Student: Which surface of the target, a CheY-like receiver domain, does this 79-residue minibinder cover?

The target sequence is: MGQSAELQGRRILVVEDDYLVAQSLCALLEEAGATIVGPFGWADEALKFVEAHRDAFDSAVLDVDLHGEKSYPIADWLAGRDVRFVFTTGYGADALDPGYLRYPRCEKPFDVRNLFVALTSS

The starting binder is: SEEAREHARLLARVFELQKRAARRIFRGAREKGEEIDIPGLHRKMVKLLREQYPSVTEAEAEEIVRRAIAEVREEFARQ

Tutor: Two binder helices cover a mostly helical patch of hydrophobic, polar and acidic residues, plus nearby loops. Every structure and change in binding here is computed, not measured.

Student: In R13M/E51N, binder Arg13 on helix 1 starts without a steady contact, while Glu51 on helix 2 rests against target Tyr91. Is this candidate a predicted improvement?

Tutor: No, it is roughly equal, so the start remains the incumbent. Met13 finds no steady partner and Asn51 meets target Pro109, perhaps an even trade of contacts.

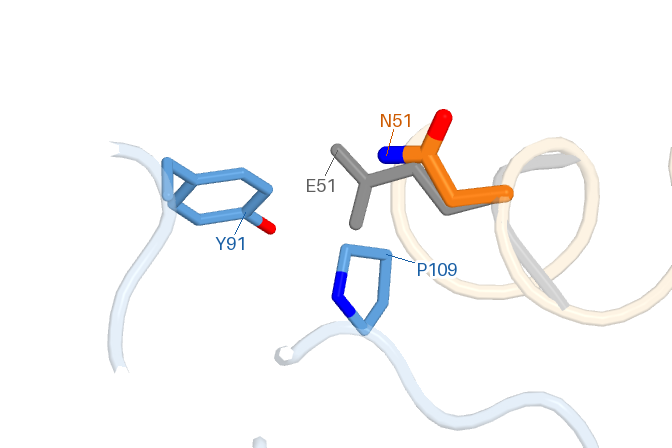
E51N is shown with the old side chain gray, the new one orange, and target Tyr91 and Pro109 blue. Throughout, dashed lines are the polar contacts of just the one model drawn; the text goes by what most predictions agree on, which may be fewer bonds.

Student: Binder Arg24, on helix 1, hydrogen-bonds to target Gln23, touches Cys26 and forms a salt bridge with Glu30. What does R13F/R24F do to predicted affinity?

Tutor: It lowers it, and no reliable pose emerges. Losing arginine's polar contacts is a plausible cause, though neither mutation is isolated.

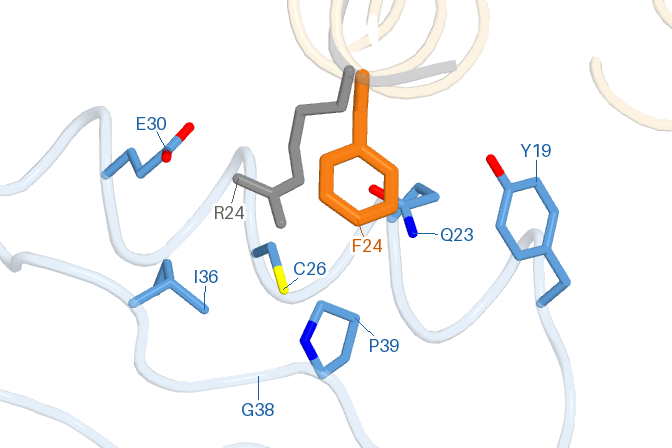
R24F is shown near target Gln23, Cys26 and Glu30.

Student: Binder Leu17, on helix 1, lies against target Leu28 and Glu31, and Leu48, on helix 2, against target Leu20 and Val21. With L17Y/L48G, would modelled binding stay the same?

Tutor: No, it would decrease, leaving the placement uncertain. Tyrosine may crowd its site, or glycine may sacrifice packing and helix stability.

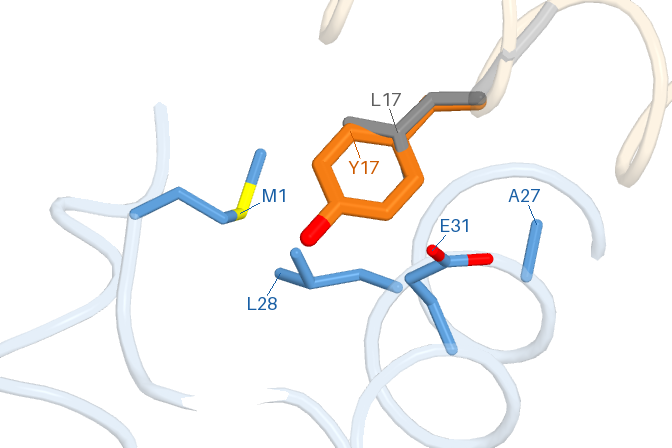
L17Y is shown beside target Leu28 and Glu31.

Student: R24N/Q52D replaces the arginine paired with target Glu30, along with helix 2's Gln52, which grazes target Pro109 and Phe110. Does it leave predicted binding intact?

Tutor: No, it impairs binding, and the new contacts are unclear. Asparagine cannot keep the salt bridge, but aspartate may also contribute.

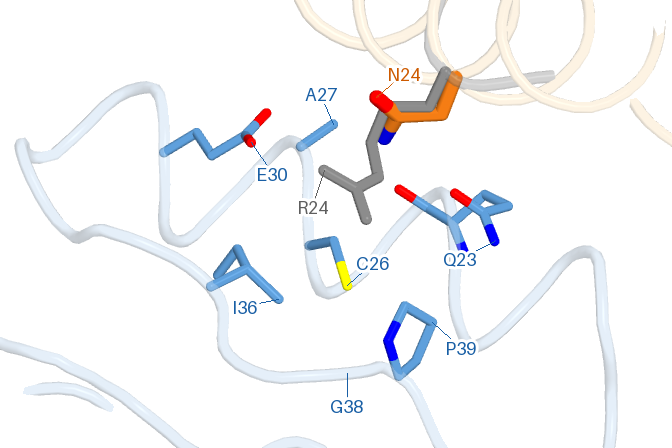
R24N is shown with target Gln23, Cys26 and Glu30.

Student: Binder Arg20, on helix 1, touches target Ala27 and forms salt bridges with Glu30 and Glu31. How does R20D compare with the incumbent in expected affinity?

Tutor: It falls short, with no dependable pose. Aspartate probably turns attraction to both glutamates into repulsion.

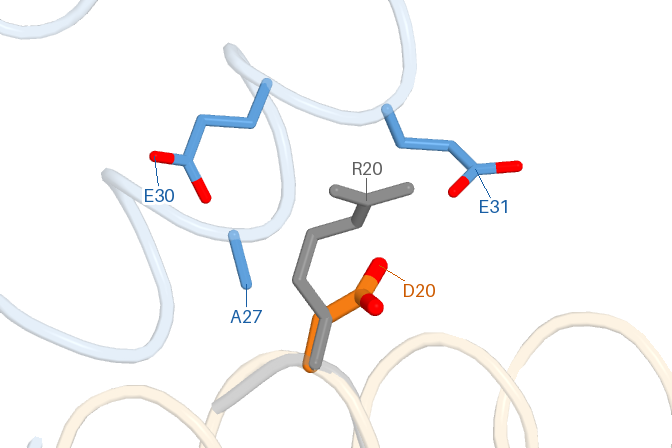
R20D is shown with target Ala27, Glu30 and Glu31.

Student: L48I reshapes the binder leucine touching target Leu20 and Val21. Is it predicted to improve on the incumbent?

Tutor: No, it is a step backward, and its contacts are uncertain. Isoleucine branches closer to the backbone, which may fit this spot poorly.

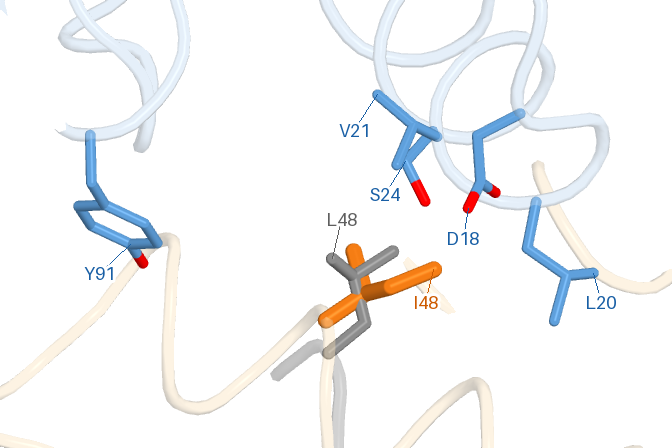
L48I is shown near target Leu20, Val21 and Ser24.

Student: What does Q52V, at the binder glutamine brushing target Pro109 and Phe110, do to computed affinity?

Tutor: It lowers it. No trustworthy pose explains why, though valine may lack the reach or polarity this loop suits.

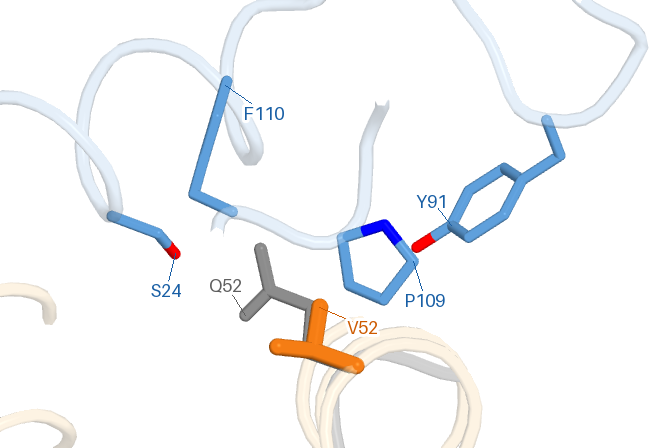
Q52V is shown beside target Pro109 and Phe110.

Student: If R24L were the only mutation, replacing the arginine that meets target Gln23, Cys26 and Glu30, would predicted binding hold steady?

Tutor: No, it would decrease. The pose is unresolved, but hydrophobic bulk apparently cannot replace the hydrogen bond and charge pairing.

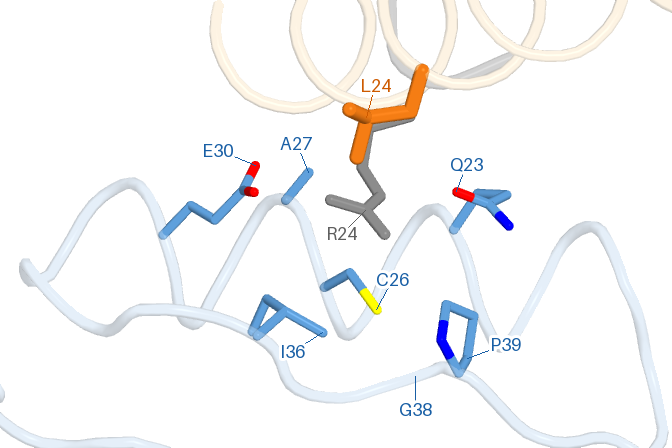
R24L is shown among target Gln23, Cys26 and Glu30.

Student: Does R24V, which removes the same arginine from those three partners, leave modelled binding intact?

Tutor: No, it impairs binding, again without a clear pose. Every replacement here lacks arginine's charge, a likely common cause. The start remains the incumbent.

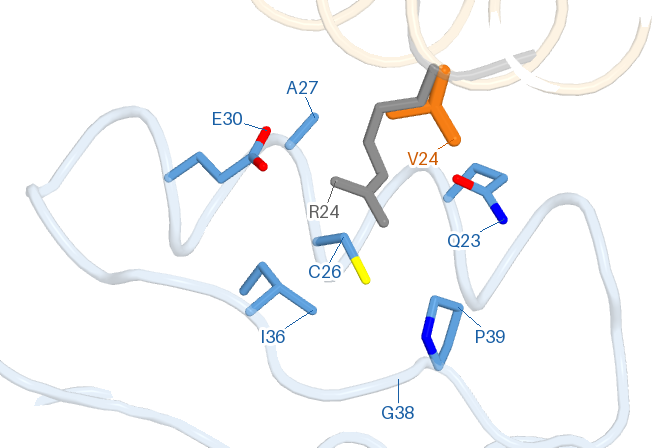
R24V is shown near target Gln23, Cys26 and Glu30.

Student: Binder Gly28, on helix 1, has no steady target contact. How does G28N compare in predicted affinity?

Tutor: It outperforms the incumbent and takes its place. Asn28 hydrogen-bonds to target Tyr19, probably adding an anchor that glycine cannot supply.

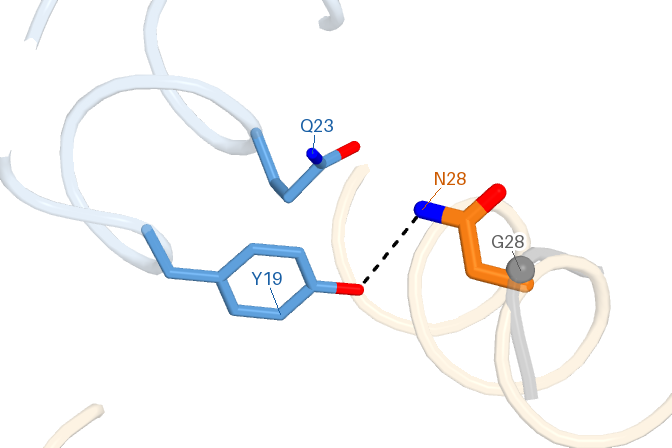
G28N is shown with target Tyr19 and Gln23.

Student: N28I replaces that asparagine bonded to target Tyr19. Is this candidate a predicted improvement?

Tutor: No, it is a large step backward, with no reliable placement. Isoleucine's side chain cannot hydrogen-bond, and its branched bulk may crowd the site. Asn28 stays.

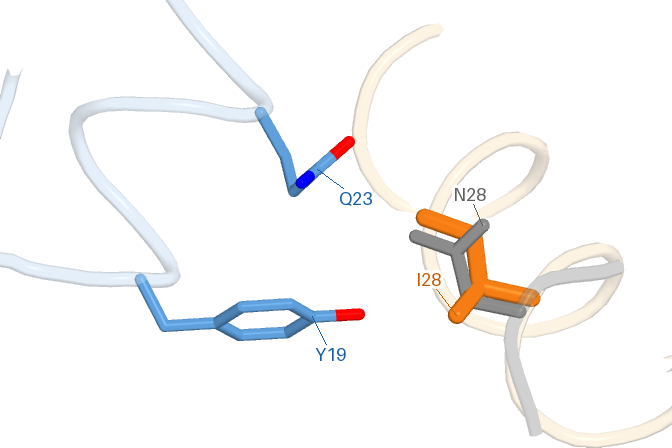
N28I is shown beside target Tyr19 and Gln23.

Student: In the incumbent, Arg13 just skims target Leu28 and Val112. What does R13Y do to computed affinity?

Tutor: It raises it, and the mutation is kept. Tyr13 settles against target Gly2. Its broad ring may pack better, although that small contact is a thin explanation.

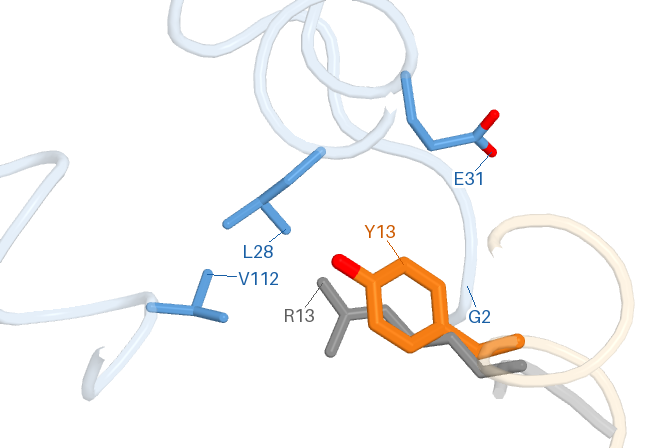
R13Y is shown with target Gly2, Leu28 and Val112.

Student: Binder Leu17 still contacts target Leu28 and Glu31. With L17K alone, would predicted binding remain the same?

Tutor: No, it would decrease sharply, with the pose in doubt. Despite the nearby glutamate, this position probably needs hydrophobic packing and tolerates a buried charge poorly.

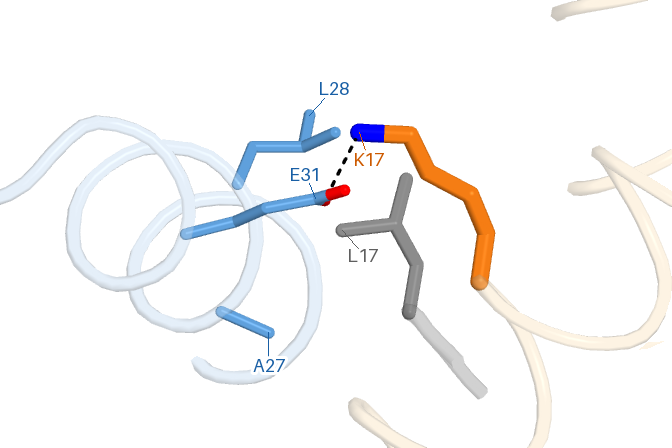
L17K is shown near target Ala27, Leu28 and Glu31.

Student: Binder Ala21, on helix 1, lightly meets target Gln23, Ser24 and Ala27, while binder Leu48 contacts target Leu20 and Val21. Does A21V/L48Y leave modelled binding intact?

Tutor: Yes, and it improves it, so both mutations carry forward. Binder Val21 sits against target Ser24 and Ala27, and binder Tyr48 against target Val21 and Ser24. Binder Arg24 gains contact with target Ala27, while Tyr13 loses target Gly2. The larger side chains may fill space around target Ser24, but neither earns separate credit.

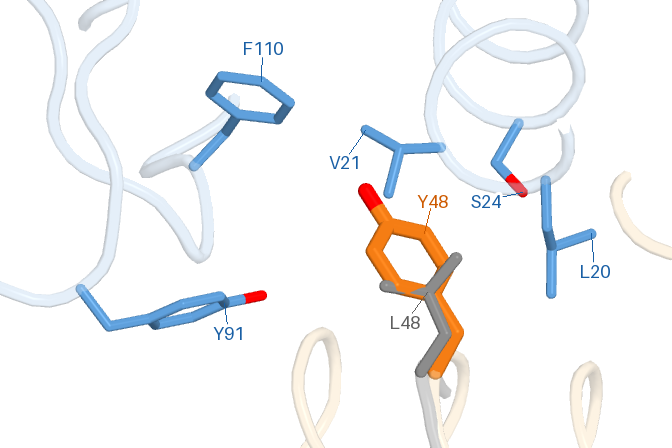
L48Y is shown with target Leu20, Val21 and Ser24.

Student: N28G restores glycine where binder Asn28 hydrogen-bonds to target Tyr19. How does its expected affinity compare with the incumbent's?

Tutor: It falls short, so Asn28 remains. Glycine makes no steady contact, which supports the idea that the hydrogen bond helps.

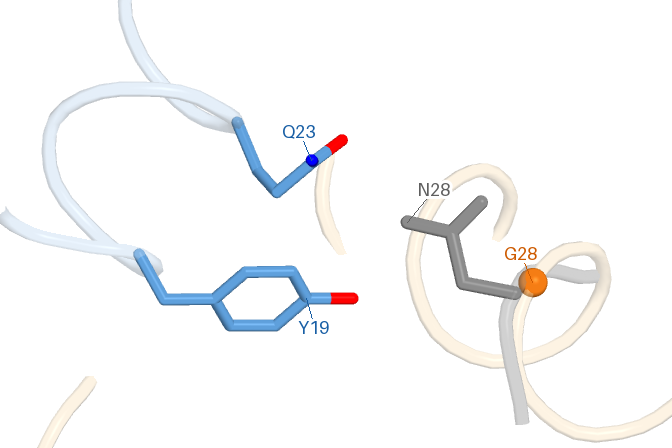
N28G is shown near target Tyr19 and Gln23.

Student: Binder Glu16, on helix 1, leans on target Met1. Is E16R predicted to be an improvement?

Tutor: Yes, and it becomes the incumbent. Arg16 forms a salt bridge with target Glu31, while binder Glu51 loses a hydrogen bond to target Tyr91. A better charge match with the acidic patch probably outweighs that loss.

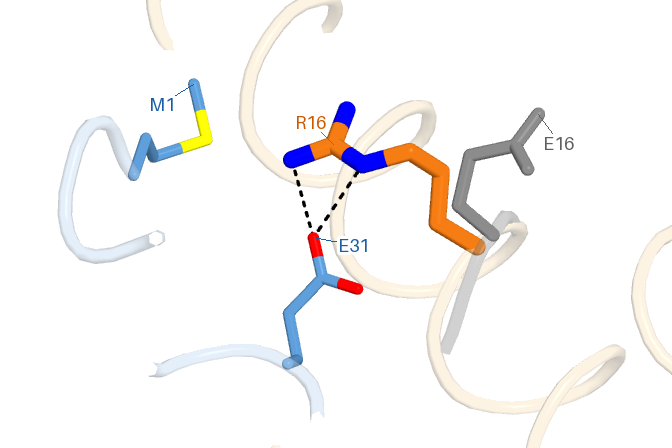
E16R is shown with target Met1 and Glu31.

Student: Which candidate is best overall?

Tutor: The one carrying R13Y/E16R/A21V/G28N/L48Y, which has a confidently modelled interface and is predicted to bind far better than the start.

Its sequence is: SEEAREHARLLAYVFRLQKRVARRIFRNAREKGEEIDIPGLHRKMVKYLREQYPSVTEAEAEEIVRRAIAEVREEFARQ

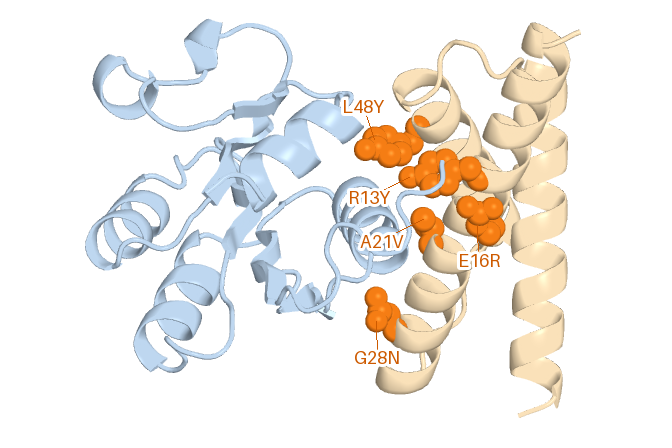
The whole final complex shows the target in pale blue, the binder in pale orange, and side chains that differ from the start as orange spheres.

Student: What does this target want from a binder?

Tutor: The predictions favor arginines at binder positions 16, 20 and 24, facing target Glu30 and Glu31, and a hydrophobic leucine at 17 against target Leu28. They also favor asparagine at binder position 28, which in the final model hydrogen-bonds to target Tyr19 and Gln23, and tyrosine at 13, which ends up against target Met1. Binder Val21 and Tyr48 are favored as a pair around target Ser24.

Binder Gln52 seems worth keeping, since it reaches the backbone of target Phe110 with a hydrogen bond. Binder Ile25 and Met45 cover target Tyr19 and Leu20 respectively, though no candidate tests them.

On the binder, the predictions argue against an acid at 20, uncharged replacements at 24, lysine at 17, glycine or isoleucine at 28, isoleucine at 48 and valine at 52.